Mutations in a nanobody designed against a bacterial DUF7768 domain-containing protein

Target, the DUF7768 domain-containing protein: MKLIYVASPYAGDIEQNTAFARKACRHVMNEGHAFFAPHLLYPQLLDDSNPQERQAGLDMGLAMLPRCDELWCYGDRISHGMHLEIEEAARIGIPVRRVMEQENGFVIGRAKGTEPAEAPQQAMRMA

Starting nanobody: EVQLVESGGGVVQPGRSLRLSCAASGFTISDYYMHWVRQAPGKGLEWIGNILTDGTKWYNPSLKSLVTISRDDSTNTLYLQMNSLRAEDTAIYYCARNLDEDSFVIVPRLDELYWGKGTLVTVSS

The site on the target comprised a helix bearing H83, I86, E87 and A90, a strand at V96–R98, and a long loop leading toward the C-terminus. The nanobody's CDR2 and nearby framework met the helix, while CDR3 paired with the strand and touched the loop. Numbering is sequential along each chain and follows no antibody scheme.

All structures and binding effects here were inferred by computation, not observed. Each mutant was made from the working design, meaning the best so far, and compared with it.

Mutant 1. When V105L was modeled, the complex was strongly destabilized. In CDR3, V105 had only grazed target V96, R97 and G109, and with leucine no reliable binding arrangement emerged. Such light contacts did not explain so large a loss.

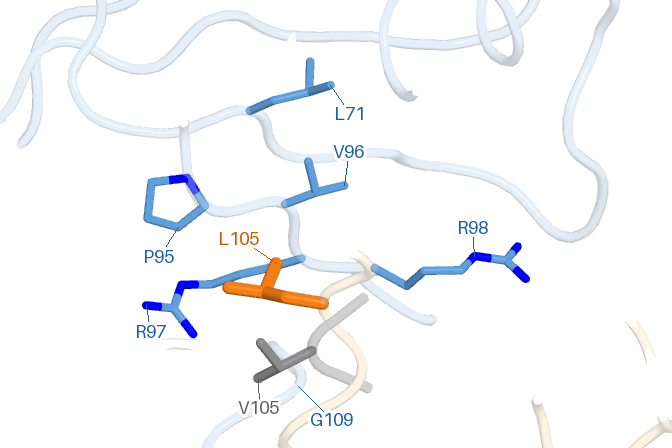
V105L overlaid on the working design's pose near target V96, R97 and G109, with the old side chain gray, the new one orange and target residues blue. Only one of the repeated predictions is pictured each time, with dashes for its possible hydrogen bonds; some don't hold up in repeat predictions, and the text doesn't count them.

Mutant 2. In the D102W variant, the predicted interaction was greatly weakened. D102 in CDR3 had made only glancing contact with target G109, yet the mutant could not be placed with confidence. The loop may have been unable to accommodate a large aromatic group in place of a small acid.

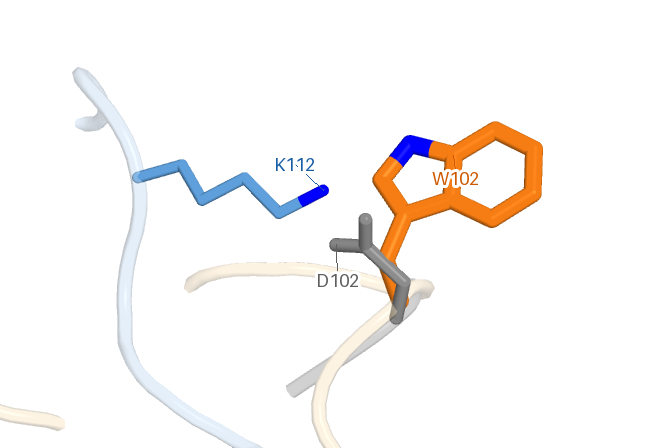
D102W overlaid on the working design's pose beside target K112.

Mutant 3. The bottom line on V107F was much poorer predicted binding. The nanobody's V107, in CDR3, had nestled against target A90, P95 and V96 and formed a backbone hydrogen bond with V96. Phenylalanine gave no dependable complex, probably because its ring was too large for the space between helix and strand.

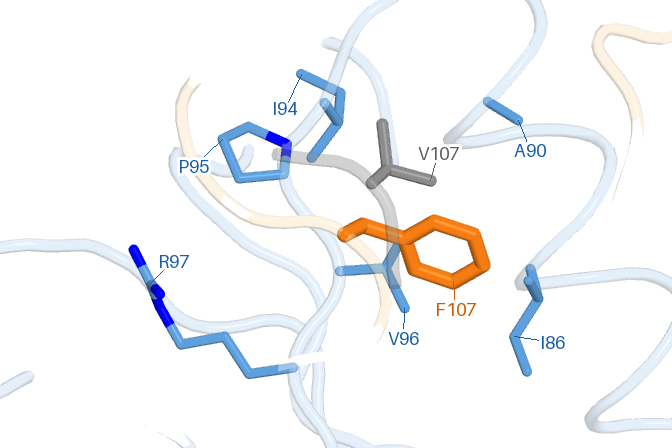
V107F overlaid on the working design's pose among target A90, P95 and V96.

Mutant 4. With I106A, predicted binding moved sharply downward. I106 in CDR3 had lain against target V96 and R98, its backbone hydrogen-bonded to V96. The mutant's placement was uncertain, suggesting that backbone pairing needed more hydrophobic support than a methyl group could give.

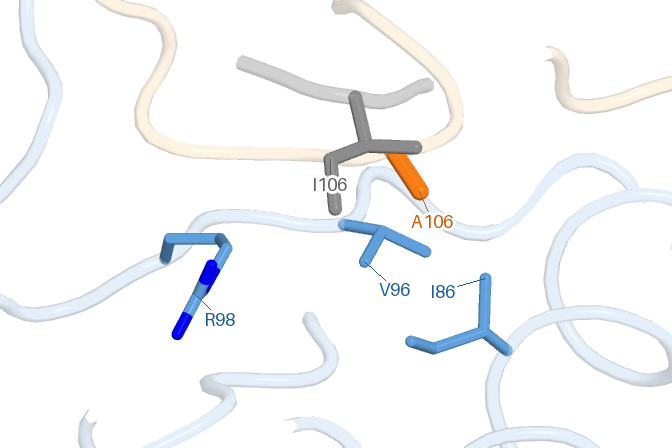
I106A overlaid on the working design's pose near target I86, V96 and R98.

Mutant 5. When R109D was modeled, the complex was stabilized. R109 in CDR3 had formed a salt bridge with target E70 but sat close to the target's positively charged K2 and R97. Aspartate lost the bridge and kept the contact with target P95, so relief of repulsion was the likely benefit. This mutant became the working design.

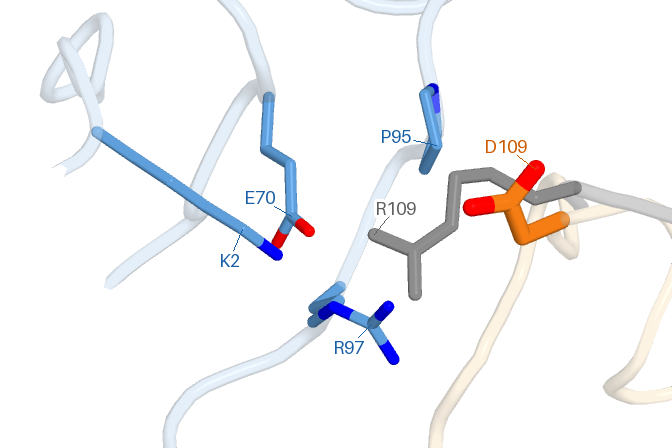
R109D with target K2, E70, P95 and R97.

Mutant 6. In the L99R variant, the predicted interaction was weakened. L99 in CDR3 had rested on target A111. Arginine kept that contact, reached target P116 and A117, and hydrogen-bonded to the backbone of E115. These additions may not have repaid the cost of partly burying a charge.

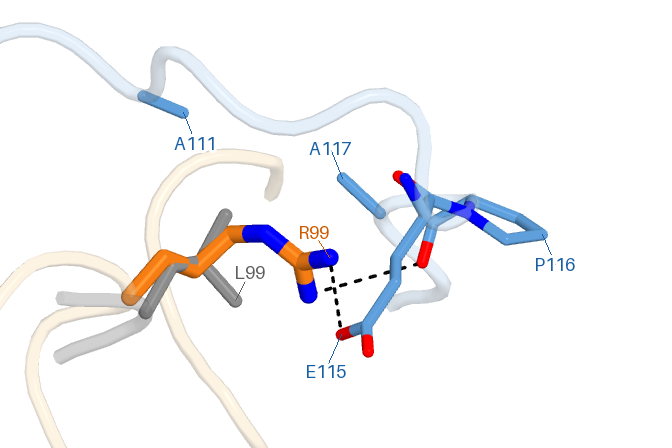
L99R with target A111, E115, P116 and A117.

Mutant 7. For T56R, the result was far poorer predicted binding. T56 in CDR2 had no persistent contact with the target, yet arginine left the complex without a well-defined arrangement. The contacts offered no explanation.

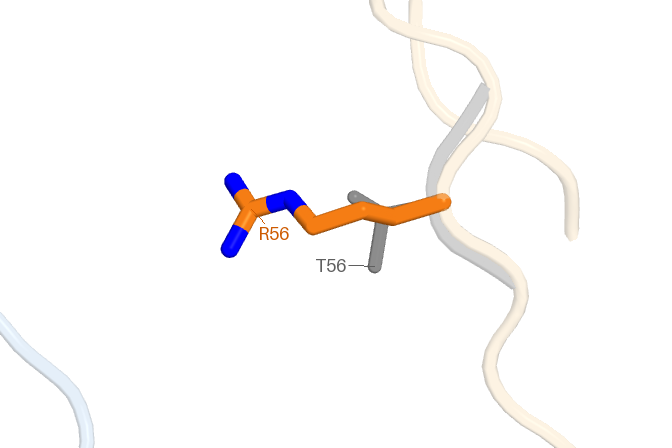
T56R overlaid on the working design's pose, with no target residue close enough to draw.

Mutant 8. L99K shifted predicted binding downward. Lysine retained leucine's contact with target A111 and added P116. As with arginine, a longer reach did not help, which suggested that this nonpolar patch suited a hydrophobic side chain better than a cationic one.

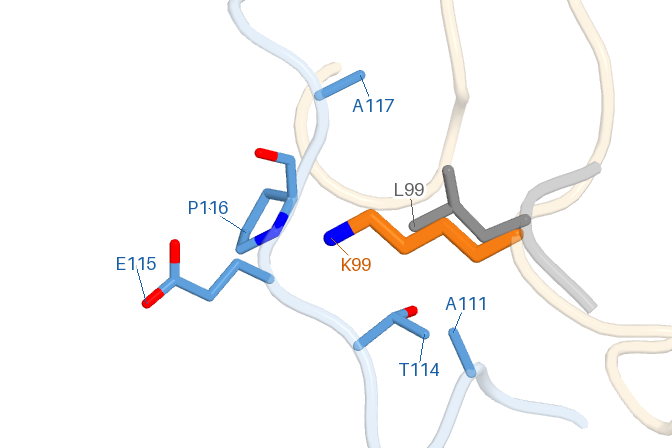
L99K beside the target loop, including A111 and P116.

Mutant 9. When V107Y was modeled, the complex was severely destabilized. Valine's fit against target A90, P95 and V96 gave way to an unresolved binding mode. Tyrosine behaved like phenylalanine, pointing to ring size more than to the hydroxyl.

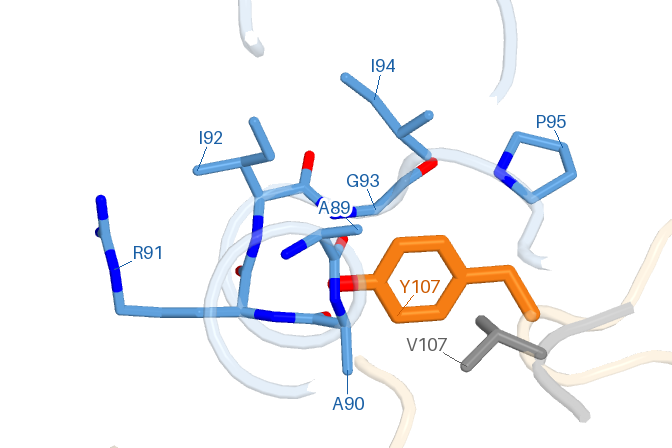
V107Y overlaid on the working design's pose near target A90, I94 and P95.

Mutant 10. In the E112W variant, the computed interaction was much weaker. E112 in CDR3 had formed a salt bridge with target R97, and the mutant had no reliable placement. Tryptophan both removed the complementary charge and added bulk, and either could have been responsible.

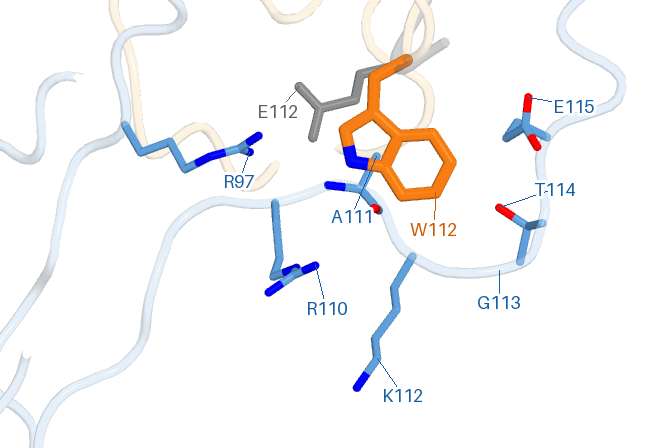
E112W overlaid on the working design's pose near target R97, R110 and A111.

Mutant 11. V107F, now made alongside R109D, again gave much poorer predicted binding. No credible complex replaced the one in which valine met target A90, P95 and V96. The altered charge two residues away evidently did not rescue the ring.

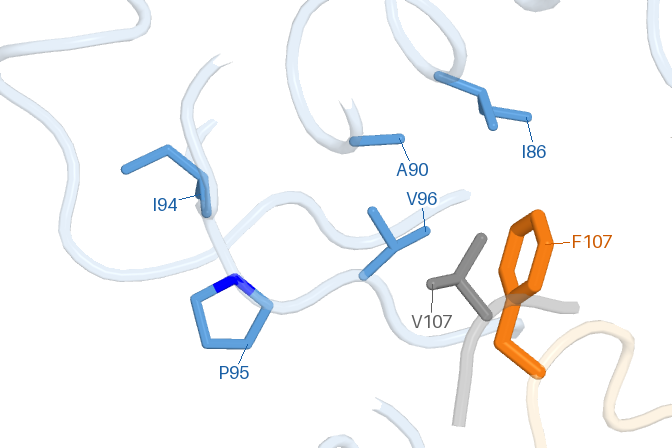
V107F with target I86, A90, I94, P95 and V96.

Mutant 12. With V107W, predicted binding fell steeply. The nanobody could no longer be positioned reliably. Like the other aromatics, tryptophan probably crowded target A90 and P95 and prevented the close approach needed for backbone pairing with V96.

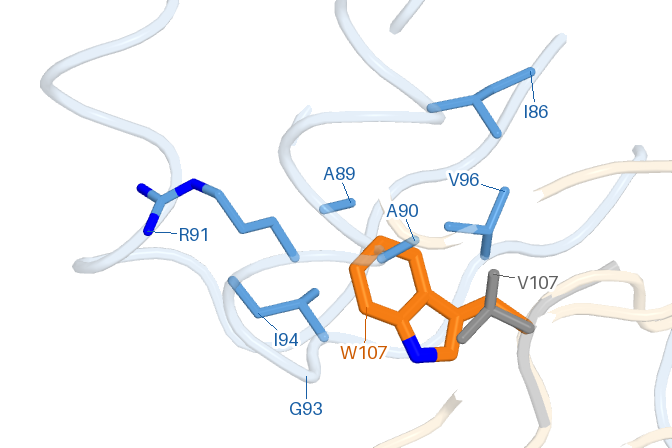
V107W overlaid on the working design's pose near target A90, I94 and V96.

Mutant 13. When L110Y was modeled, the complex was greatly destabilized. L110 in CDR3 had only brushed target A119 in the working design, but tyrosine left the binding mode uncertain. That slight contact did not account for the loss, and a change in CDR3 shape was one possibility.

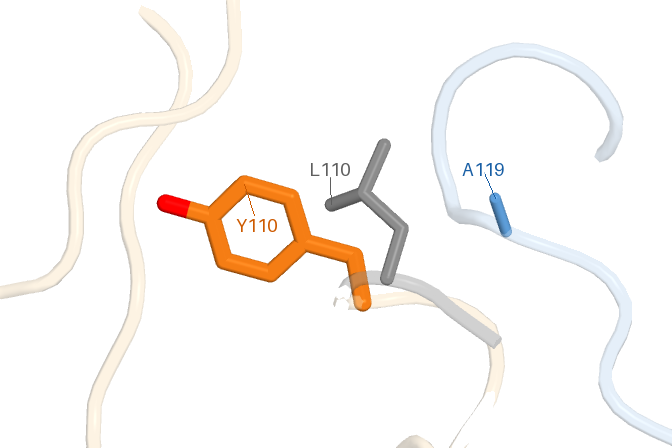
L110Y overlaid on the working design's pose beside target A119.

Mutant 14. In the I106Y variant, the predicted interaction was severely weakened. Isoleucine had fitted against target I86, V96 and R98, whereas tyrosine yielded no trustworthy arrangement. Together with I106A, this suggested a need for a medium-sized aliphatic side chain.

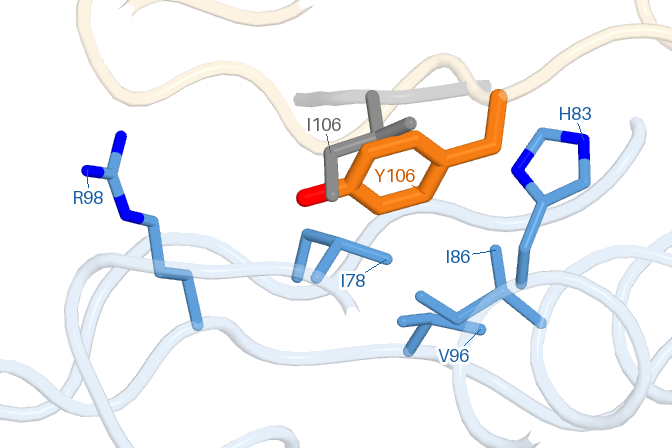
I106Y with target I78, H83, I86, V96 and R98.

Mutant 15. F104R left predicted binding about the same. At this CDR3 position, arginine kept the backbone hydrogen bond to target R98 and the contacts with R98 and G109, losing the one with M100. The backbone appeared to matter more than the ring. The mutation was not carried forward.

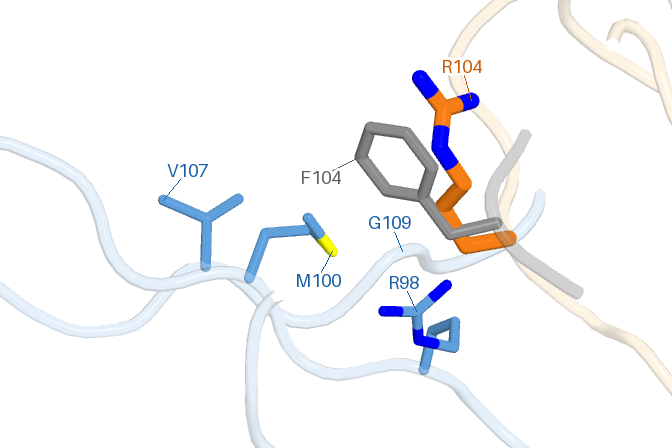
F104R with target R98, M100 and G109.

Mutant 16. V105D sent predicted binding sharply downward. In the working design, valine lay against target G109 and R110, while aspartate produced no well-determined complex. Since leucine had also fared badly, both valine's compact shape and its nonpolar character may have mattered.

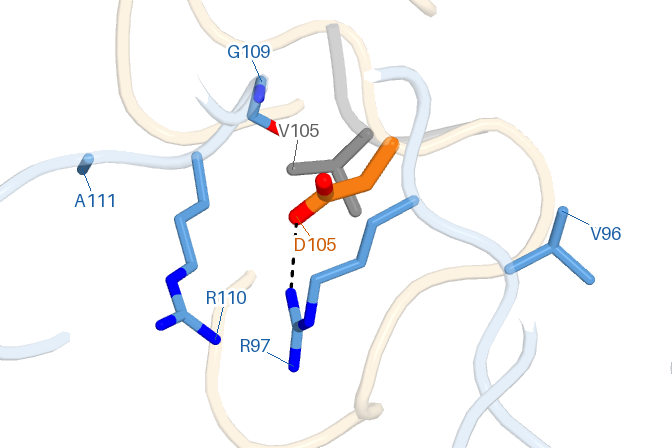
V105D with target R97, G109 and R110.

Mutant 17. When W58F was modeled, the complex was strongly stabilized. In CDR2, phenylalanine kept tryptophan's contacts with target I78, H83 and I86 and added E87. Elsewhere in the nanobody, the Y59 backbone gained a hydrogen bond to target E87, D109 gained a salt bridge with target R97, and F104 lost its packing against target R98. The smaller ring may have let CDR2 settle more closely on the helix. This mutant became the working design.

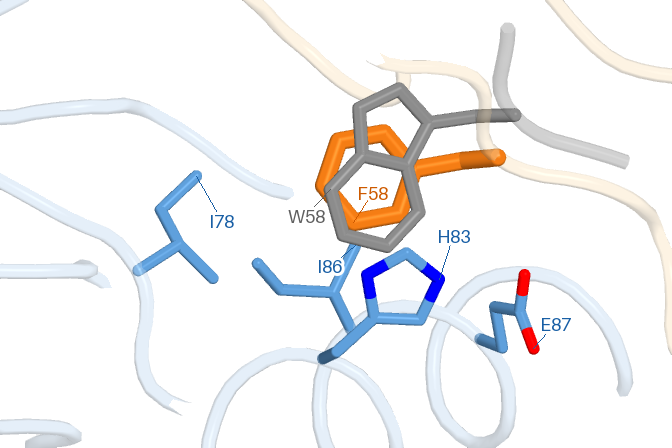
W58F with target I78, H83, I86 and E87.

Mutant 18. In the D109T variant, the predicted interaction was strengthened. Aspartate had paired with target R97 but also lain near the target's negatively charged E70. Threonine kept only the contact with target P95, and the nanobody's F104 regained its packing against target R98. Arginine and aspartate had each faced a like charge here, which a neutral side chain avoided, plausibly explaining the gain. The mutation was kept.

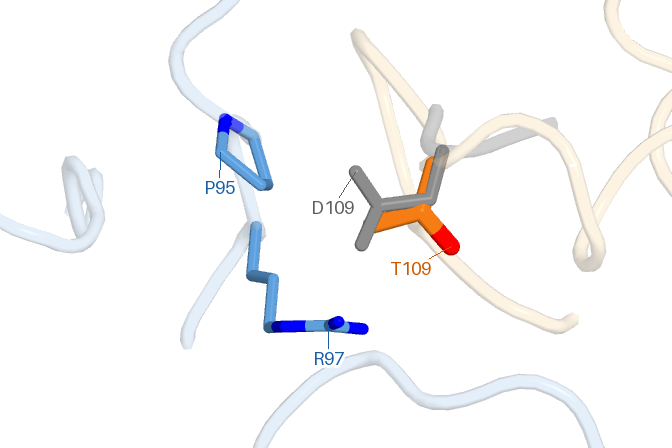
D109T with target P95 and R97.

The best design overall carried W58F/R109T relative to the start. It was predicted to bind far better than the starting nanobody, and its interface was modeled with confidence.

Final nanobody: EVQLVESGGGVVQPGRSLRLSCAASGFTISDYYMHWVRQAPGKGLEWIGNILTDGTKFYNPSLKSLVTISRDDSTNTLYLQMNSLRAEDTAIYYCARNLDEDSFVIVPTLDELYWGKGTLVTVSS

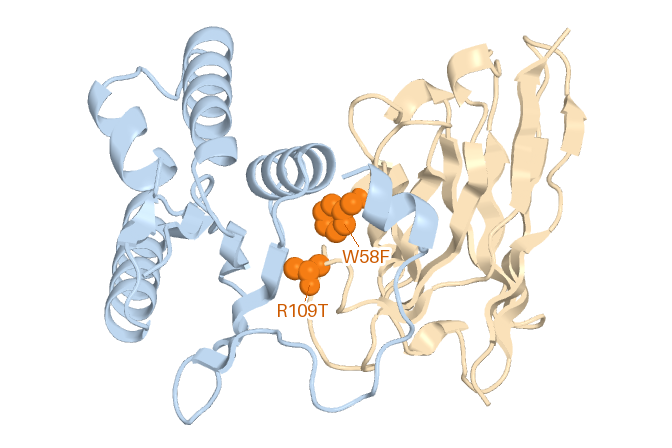
The whole final complex, with the target pale blue, the nanobody pale orange and its changed side chains, F58 and T109, as orange spheres.

For this target, the predictions favored a CDR3 that paired its backbone with the target strand through nanobody positions 104, 106 and 107. They favored branched aliphatic side chains at V105, I106 and V107, whereas position 104 accepted either phenylalanine or arginine. Around this core, the preferred nanobody residues were phenylalanine over tryptophan at 58 against the helix, neutral threonine at 109 amid mixed charges, hydrophobic leucine at 99 against the loop, and glutamate at 112 opposite target R97.

The predictions argued against aromatic rings at nanobody positions 102, 106, 107, 110 and 112, shrinking I106, leucine or aspartate at 105, positive charge at 99, and arginine at 56. They generally favored a matched size and charge environment over simply adding contacts.